# Mutating a minibinder against a phage HNH nuclease domain protein

The target, an HNH nuclease domain-containing protein from Caudoviricetes: MNWHELFLYDPETGKLFWKVTRSNRAVAGTEAGTFDKDGYVNINTDGKVRKAHRIIWDMLHPEDKVKPDEQIDHINHIRDDNRPDNLRKVSSRGNRMNMSLTDRNTSGVLGVSWSRHKNAWRVYITVHSRFKHLGYRDTLEEAAMLRKAAEVKYGFHENHGAKNEAKK

The starting 82-residue minibinder: QEETEEEEVERARKSFERVAAELKKKTATELIKMIAREMATFSNARAKEEFVELLFEALEESPPGSKKAERLKSILSQLLIN

The predicted pose of the binder on its target:
Amino acid sequence: MNWHELFLYDPETGKLFWKVTRSNRAVAGTEAGTFDKDGYVNINTDGKVRKAHRIIWDMLHPEDKVKPDEQIDHINHIRDDNRPDNLRKVSSRGNRMNMSLTDRNTSGVLGVSWSRHKNAWRVYITVHSRFKHLGYRDTLEEAAMLRKAAEVKYGFHENHGAKNEAKK
Amino acid sequence: QEETEEEEVERARKSFERVAAELKKKTATELIKMIAREMATFSNARAKEEFVELLFEALEESPPGSKKAERLKSILSQLLIN
């Protein structure tokens, strides 16, 4: 199934639009999908109800499509926000591993954590709700400098707690 | 009633003119909807490609930094690649 034959995807809004007319509810030029009870966007194709974020993932990653035992998470926890930077594929096994590592290795130091395997400071930044790994540095000072440079590059003030305070 | 491939390509040029005339008047979302609607009227790949490439070229002539133009070019690239 080539979803690009049915839909146009707008990455700025995360919305799908019908490219074909298939029914009264699937009319070319209209937005595809309806909300379900849990806040997800559902799309009915060929008598099957599908999650829009799974369709979108497959459109964006034809080499890494969603398997039946995999999920697509919304990074900002807003279930109808299907922009590319807000979607992450997780497996049941990978999901457990990610939660464990995040819980144990979060230090509270902004964007810098120690890696025992690398014997170095890991530097990362969250941009548009996407985790970005910036590299490793031997000292905390160098790691902090790399983090600062990334904050300038991405026009970023402070990414922790950004939900309420980024507007000013 | 029944179009030849060449007649459909010519109609694609008219579809391009119709959408291009709206580029300054409509929002990006409205234009995306128009593009999707026009794409639905073509059955052959040459016509689809002609429509999309003409629009892309017209948007390349937009002032640099236009967010609407960059958003639309991204959409059209999706159509050209896939």
């Amino acid at each position: 199934m080539n979803w690009h034959e049915l839909f146009l995807y707008d990455p700025e809004t995360g919305k799908l639009f019908w490219k074909v007319t298939r029914s009264n509810r699937a009319v070319a030029g209209t937005e595809a999908g309806t909300f379900d009870k849990d806040g997800y966007v559902n799309i009915n194709t060929d008598g099957k109800v599908r999650k829009a974020h799974r369709i979108i993932w497959d459109m964006l990653h034809p080499e890494d499509k969603v398997k039946p035992d995999e999920q697509i998470d919304h990074i900002n926890h807003i279930r109808d926000d299907n922009r590319p930077d807000n979607l992450r594929k997780v497996s049941s096994r990978g999901n457990r591993m990610n939660m464990s590592l995040t819980d144990r290795n979060t230090s509270g130091v902004l964007g810098v954590s120690w890696s025992r395997h690398k014997n170095a400071w890991r530097v990362y930044i969250t941009v548009h709700s996407r985790f970005k790994h910036l590299g490793y540095r031997d000292t905390l000072e160098e790691a902090a400098m790399l983090r600062k440079a990334a904050e300038v590059k991405y026009g970023f003030h402070e990414n922790h707690g950004a939900k309420n305070e980024a507007k000013k | 009633q029944e179009e030849t491939e060449e007649e459909e390509v010519e109609r694609a040029r008219k579809s391009f003119e119709r959408v291009a005339a709206e580029l300054k008047k409509k929002t990006a979302t409205e234009l995306i909807k128009m593009i999707a609607r026009e794409m639905a009227t073509f059955s052959n790949a040459r016509a689809k490609e002609e429509f999309v490439e003409l629009l892309f070229e017209a948007l390349e002539e937009s002032p640099p930094g236009s967010k609407k133009a960059e958003r639309l070019k991204s959409i059209l690239s999706q159509l050209l690649i896939n």

The site lay near the target's N-terminus, around the strands carrying Leu8, Asp10 and Phe17. From binder helix 2, Ile32 packed on target Asp10 and Phe17, and Lys33 on Phe17 and Gly29. From helix 4, Arg71 formed a salt bridge with Asp10, Ile75 and Leu79 covered Leu8, and Gln78 hydrogen-bonded to the backbone of Tyr9. Every structure and binding effect described here was computed, not measured.

## S43K/S62E

When S43K/S62E was applied, predicted binding weakened. Neither binder position held a steady target contact before or after. The pose shifted, and binder Ile81 replaced Asn82 against target His4, but the contacts left the loss unexplained.

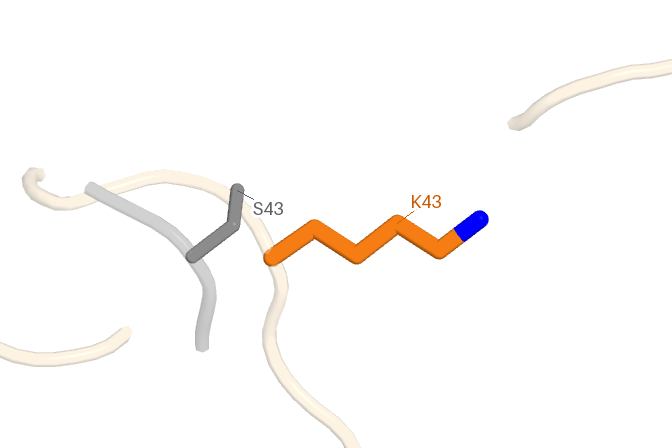
S43K, with no target residue near enough to draw; close-ups show old side chains in gray, new ones in orange and target residues in blue. Only one of the repeated predictions is pictured each time, with dashes for its possible hydrogen bonds; the text goes by what most predictions agree on, which may be fewer bonds.

## R37Y/L79F

Engineered into the working design, R37Y/L79F roughly preserved predicted binding. The pose changed, however: binder Phe79 lay on target Leu101 instead of Leu8 and Lys19, and Tyr37 had no steady partner. The tie therefore did not show that the original site tolerated these rings. Neither mutation was kept.

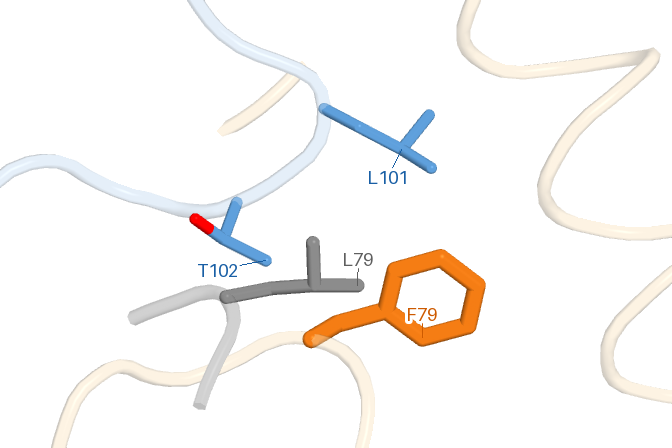
L79F near target Leu101 and Thr102, with the old binder laid onto the new pose.

## A36E/R71D

The A36E/R71D substitution was about neutral for predicted affinity and was not retained. Binder Arg71's salt bridge to target Asp10 vanished, and neither new acid found a steady contact. An aspartate would be expected to repel Asp10 and Glu12, which may explain why the binder adopted another pose.

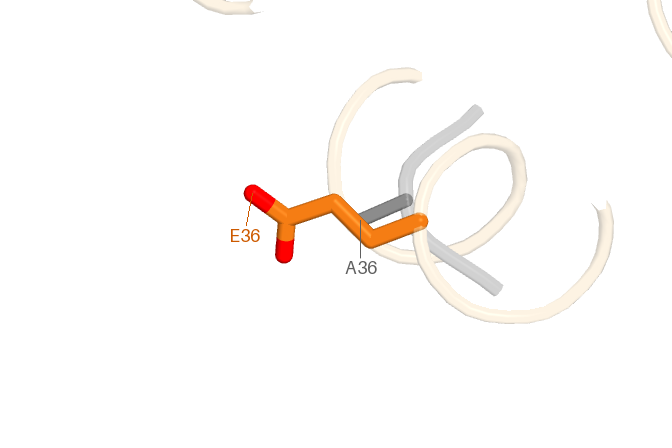
A36E, with the old binder laid onto the new pose and no target residue within drawing range.

## A45E/L55F

The A45E/L55F variant showed reduced binding in the model. Both helix 3 positions had been free of steady target contacts. In a new pose, binder Glu45 only grazed target Arg104 and Phe55 stayed unengaged, leaving the cause unclear.

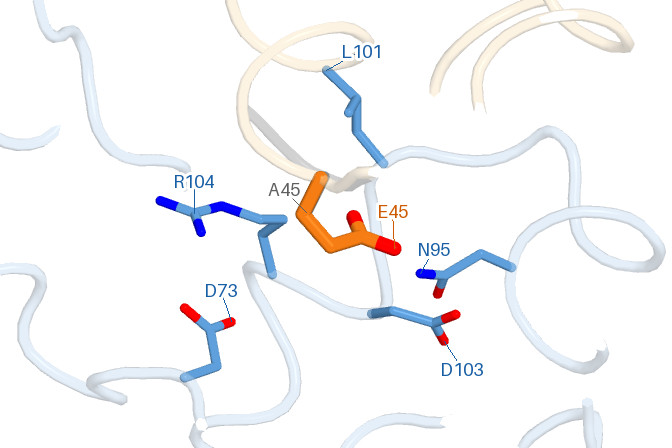
A45E near target Asp73, Asn95, Leu101, Asp103 and Arg104, with the old binder laid onto the new pose.

## I75V/L79K

Relative to the working design, I75V/L79K greatly weakened the predicted association. No reliable pose emerged. Both binder residues had packed on target Leu8, so shortening one and charging the other probably disrupted that hydrophobic contact.

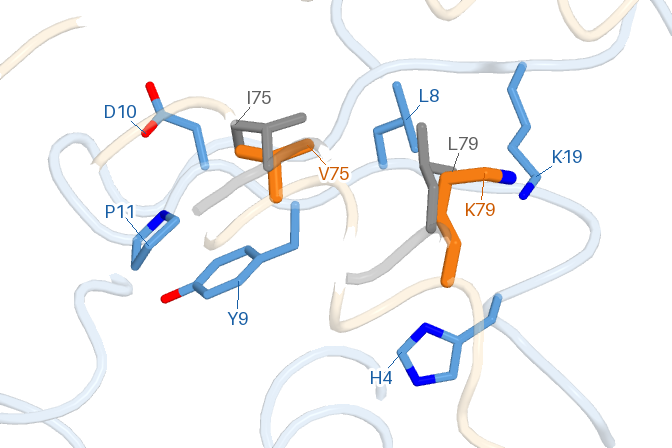
I75V and L79K beside target His4, Leu8, Tyr9, Asp10, Pro11 and Lys19.

## A40V/I75R

With A40V/I75R applied, modelled binding fell sharply, and the binder could not be placed confidently. Binder Ala40 had brushed target Lys19, Val20 and Ala28, while Ile75 had packed on Leu8 and Asp10. Arginine might have paired with Asp10, but seemed a poor replacement for compact hydrophobic packing.

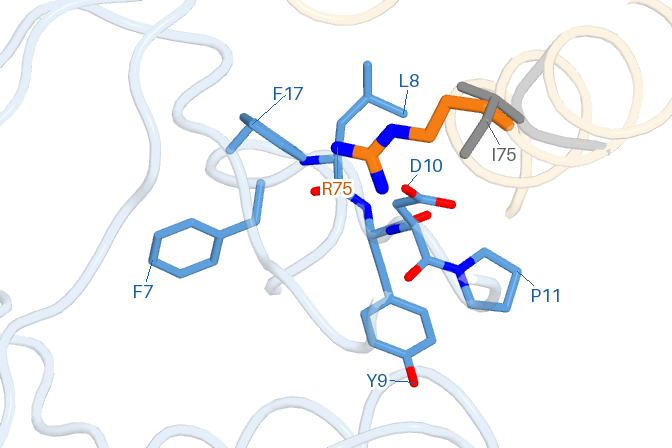
I75R laid onto the earlier pose, near target Phe7, Leu8, Tyr9, Asp10, Pro11 and Phe17.

## K33H/I75H

Introduced into the working design, K33H/I75H severely loosened predicted binding. The pose was again uncertain. Binder Lys33 had rested on target Phe17 and Gly29, and Ile75 on Leu8 and Asp10. Rigid, polar imidazoles presumably imitated those aliphatic chains poorly.

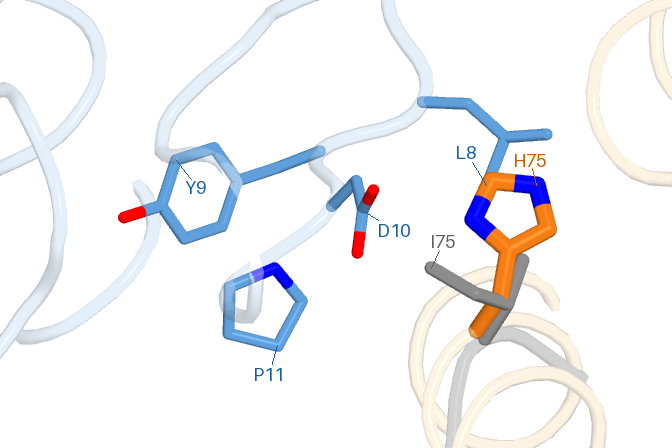
I75H laid onto the earlier pose, near target Leu8, Tyr9, Asp10 and Pro11.

## A36L/A40R

The A36L/A40R substitution left computed affinity about level and was not kept. Both binder alanines had lightly touched target Lys19 and Ala28. Their larger replacements packed on Met97 in a different pose, suggesting too little room at the original site.

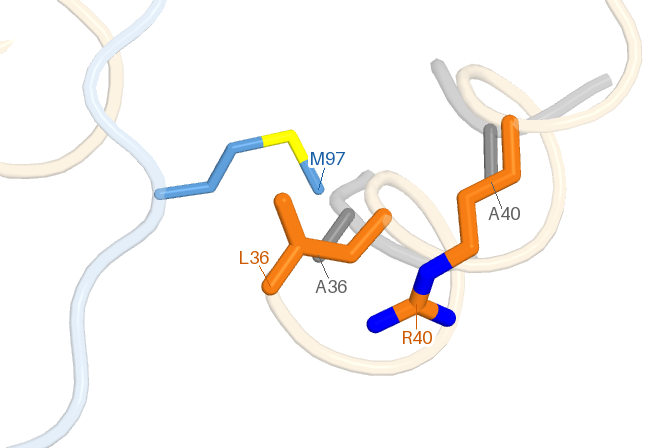
A36L and A40R near target Met97, with the old binder laid onto the new pose.

## R37K/R71Y

The R37K/R71Y variant showed essentially unchanged predicted binding and was set aside. Binder Lys37 and Tyr71 had no steady contacts, and the binder docked differently. As with Asp71, losing the positive charge facing target Asp10 coincided with losing the pose.

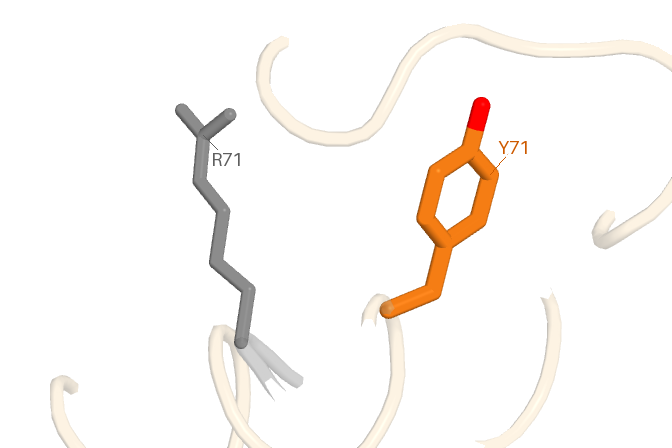
R71Y, with the old binder laid onto the new pose and no target residue close enough to show.

## M39G/P63L

Relative to the working design, M39G/P63L greatly strengthened the predicted association, and both mutations were carried forward. Binder Met39 had only skimmed target Lys19, and neither Gly39 nor Leu63 made steady contact. The gains appeared elsewhere: the backbones of binder Gln78 and Ile81 hydrogen-bonded to Lys19, and Ile81 replaced Asn82 on His4. Removing the methionine may have let the binder's tail approach Lys19, though neither mutation was tested alone.

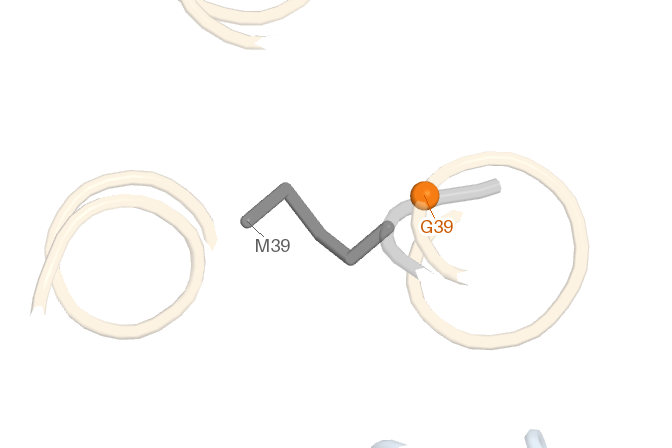
M39G, with no target residue near enough to draw.

## A40D/L79F

When A40D/L79F was applied, predicted binding weakened greatly. Binder Asp40 gained packing on target Val20 and Ala28 and hydrogen bonds to Thr21, while Phe79 kept leucine's partners, Leu8 and Lys19. However, binder Ile81 lost its backbone bond to Lys19, perhaps because the added bulk displaced the tail.

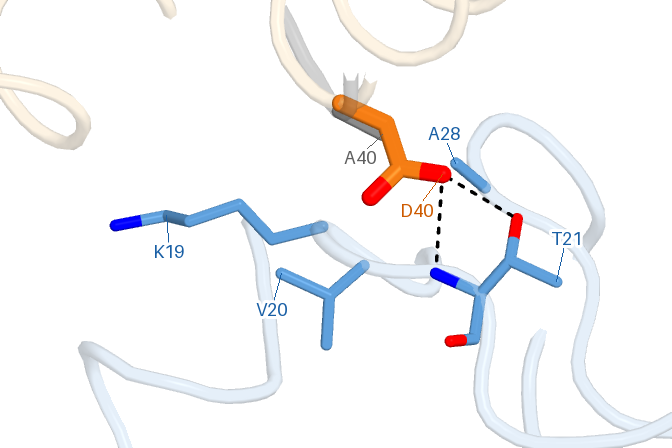
A40D near target Lys19, Val20, Thr21 and Ala28, with the old binder laid onto the new pose.

## A40Q/K67F

Engineered into the working design, A40Q/K67F loosened modelled binding substantially. Binder Gln40 made the same contacts as Asp40, and Arg37 gained a hydrogen bond to the backbone of target Ala28. Phe67, though, gave up Lys67's salt bridge to target Glu12. That loss, or crowding at position 40, may have outweighed the new bonds.

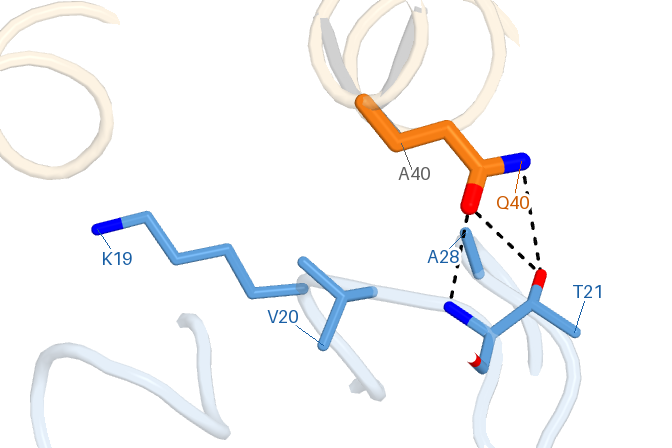
A40Q near target Lys19, Val20, Thr21 and Ala28, with the old binder laid onto the new pose.

## L79I/I81Y

The L79I/I81Y substitution markedly reduced predicted affinity. Binder Tyr81 retained the packing on target His4 and the backbone bond to Lys19, while Ile79 kept Leu8 but lost Lys19. Side-chain shape may have mattered, although so small a contact change hardly explained the drop.

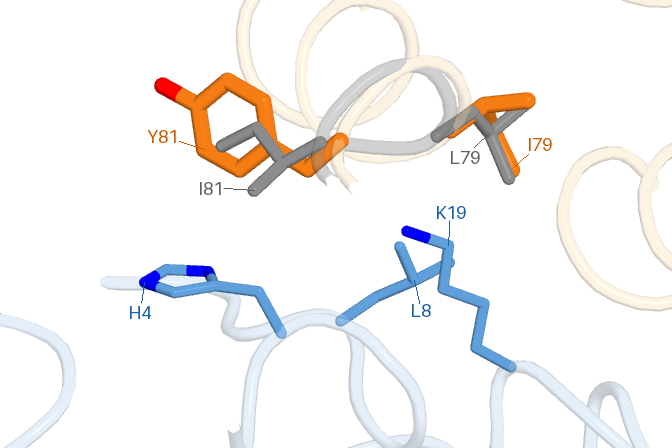
L79I and I81Y beside target His4, Leu8 and Lys19.

## R37G/L79Y

The R37G/L79Y variant showed much poorer computed binding. Binder Gly37 still grazed target Ala28 and Gly29, and Tyr79 still packed on Leu8 and Lys19. As in A40D/L79F, a ring at position 79 coincided with loss of the bond from binder Ile81 to Lys19. Glycine may also have destabilized helix 2.

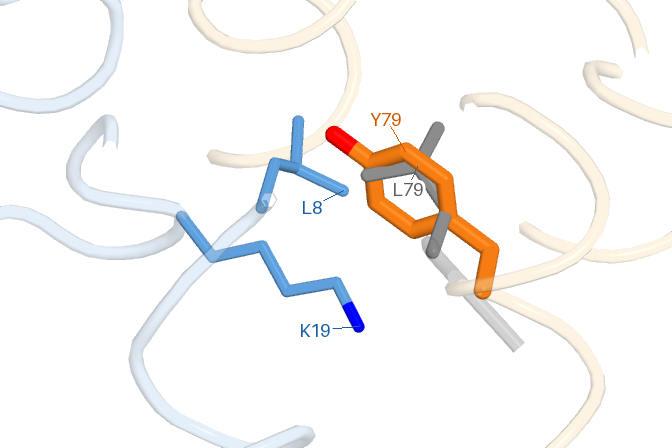
L79Y near target Leu8 and Lys19, with the old binder laid onto the new pose.

## A58K/S77D

Relative to the working design, A58K/S77D strengthened the predicted association, and the pair was carried forward. Neither binder position contacted the target steadily before or after, so the contacts did not account for the gain. An indirect effect on the binder's helices was possible.

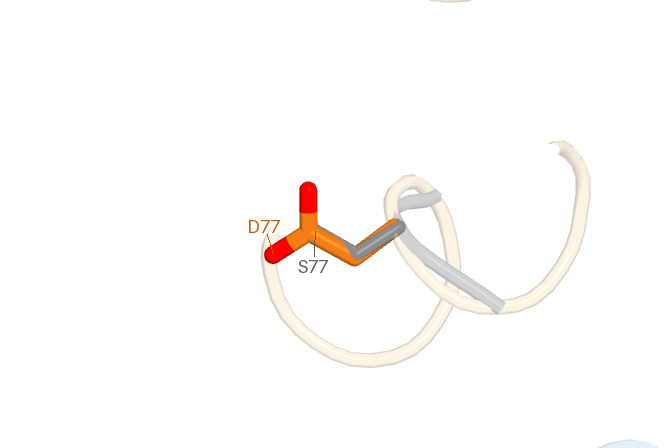
S77D, with no target residue within drawing range.

## K33M/I75Y

Once K33M/I75Y was applied, predicted binding dropped steeply, and no dependable pose remained. Binder Lys33 had packed on target Phe17 and Gly29, and Ile75 on Leu8. Methionine resembles lysine's aliphatic stem, making the bulky tyrosine the likelier cause, though this was not isolated.

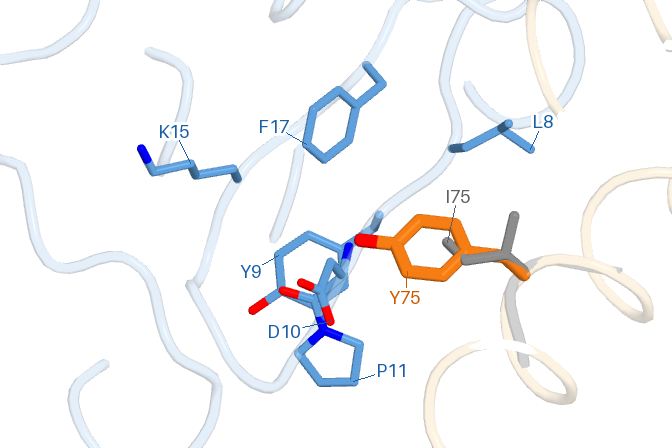
I75Y laid onto the earlier pose, near target Leu8, Tyr9, Asp10, Pro11, Lys15 and Phe17.

## A36G/R37N

Built into the working design, A36G/R37N greatly loosened modelled binding. The pose shifted, and both binder positions lost their light contacts, including those with target Ala28 and Gly29. Glycine and asparagine both favor helices less than the residues they replaced, so helix 2 may have suffered.

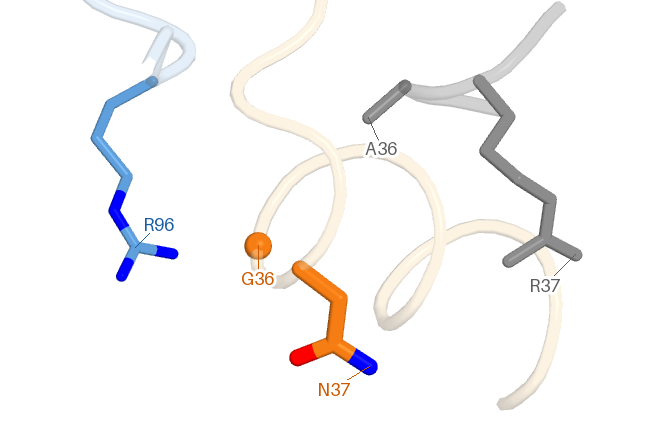
A36G and R37N near target Arg96, with the old binder laid onto the new pose.

## A36H/L79K

The A36H/L79K substitution sharply reduced predicted affinity, leaving no trustworthy pose. Histidine probably crowded the space binder Ala36 had occupied beside target Trp18 and Ala28, while Lys79 put a charge where leucine had packed on Leu8.

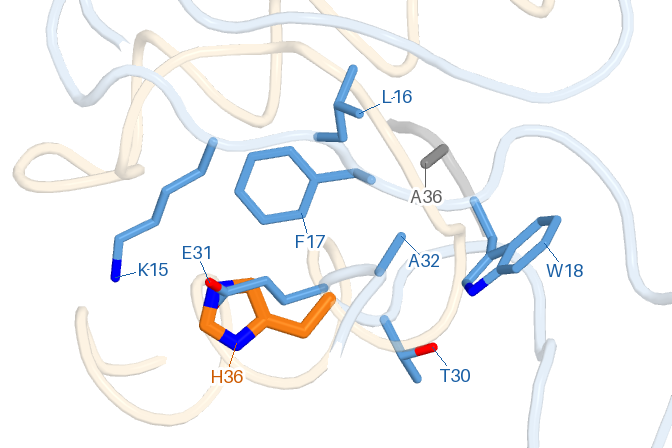
A36H laid onto the earlier pose, near target Lys15, Leu16, Phe17, Trp18, Thr30, Glu31 and Ala32.

## The final design

The best design carried M39G/A58K/P63L/S77D: QEETEEEEVERARKSFERVAAELKKKTATELIKMIAREGATFSNARAKEEFVELLFEKLEESLPGSKKAERLKSILDQLLIN

Its interface was modelled with confidence, and its predicted binding far exceeded that of the start, although none of the four new residues touched the target steadily.

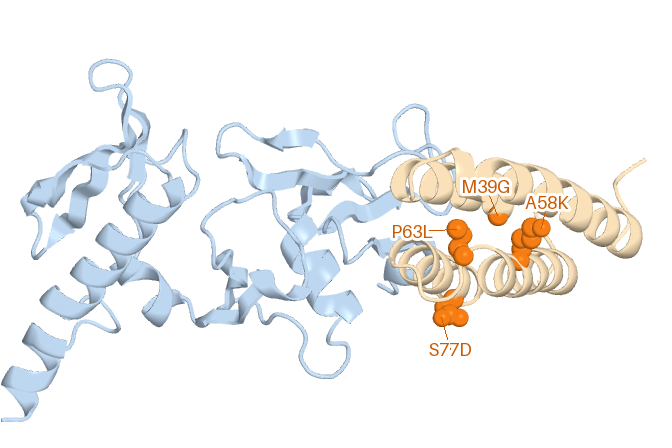
The final complex, with the target in pale blue, the binder in pale orange and the mutated side chains as orange spheres.

## What the target wants

The predictions favored aliphatic packing on target Leu8 from binder Ile75 and Leu79, and on Phe17 from Ile32 and the stem of Lys33. Every variant altering Ile75 lost a reliable pose, and no replacement of Leu79 helped. Because all mutations came in pairs, these single-position preferences remained inferences.

At the site's acidic edge, the models favored a positive side chain, binder Arg71 facing target Asp10 and Glu12, with Lys67 a possible helper. They also favored a closely seated C-terminus: binder Gln78 bonded to the backbone of target Tyr9, Ile81 packed on His4, and the binder backbone bonded to Lys19 from Gln78 and Ile81, and to Asn2 from Asn82.

Along helix 2, the predictions favored alanine at binder positions 36 and 40, and glycine at 39 in combination with Leu63. They argued against added bulk at 36 and 40, rings or charges at 75 and 79, and assuming that extra hydrogen bonds alone would improve a design.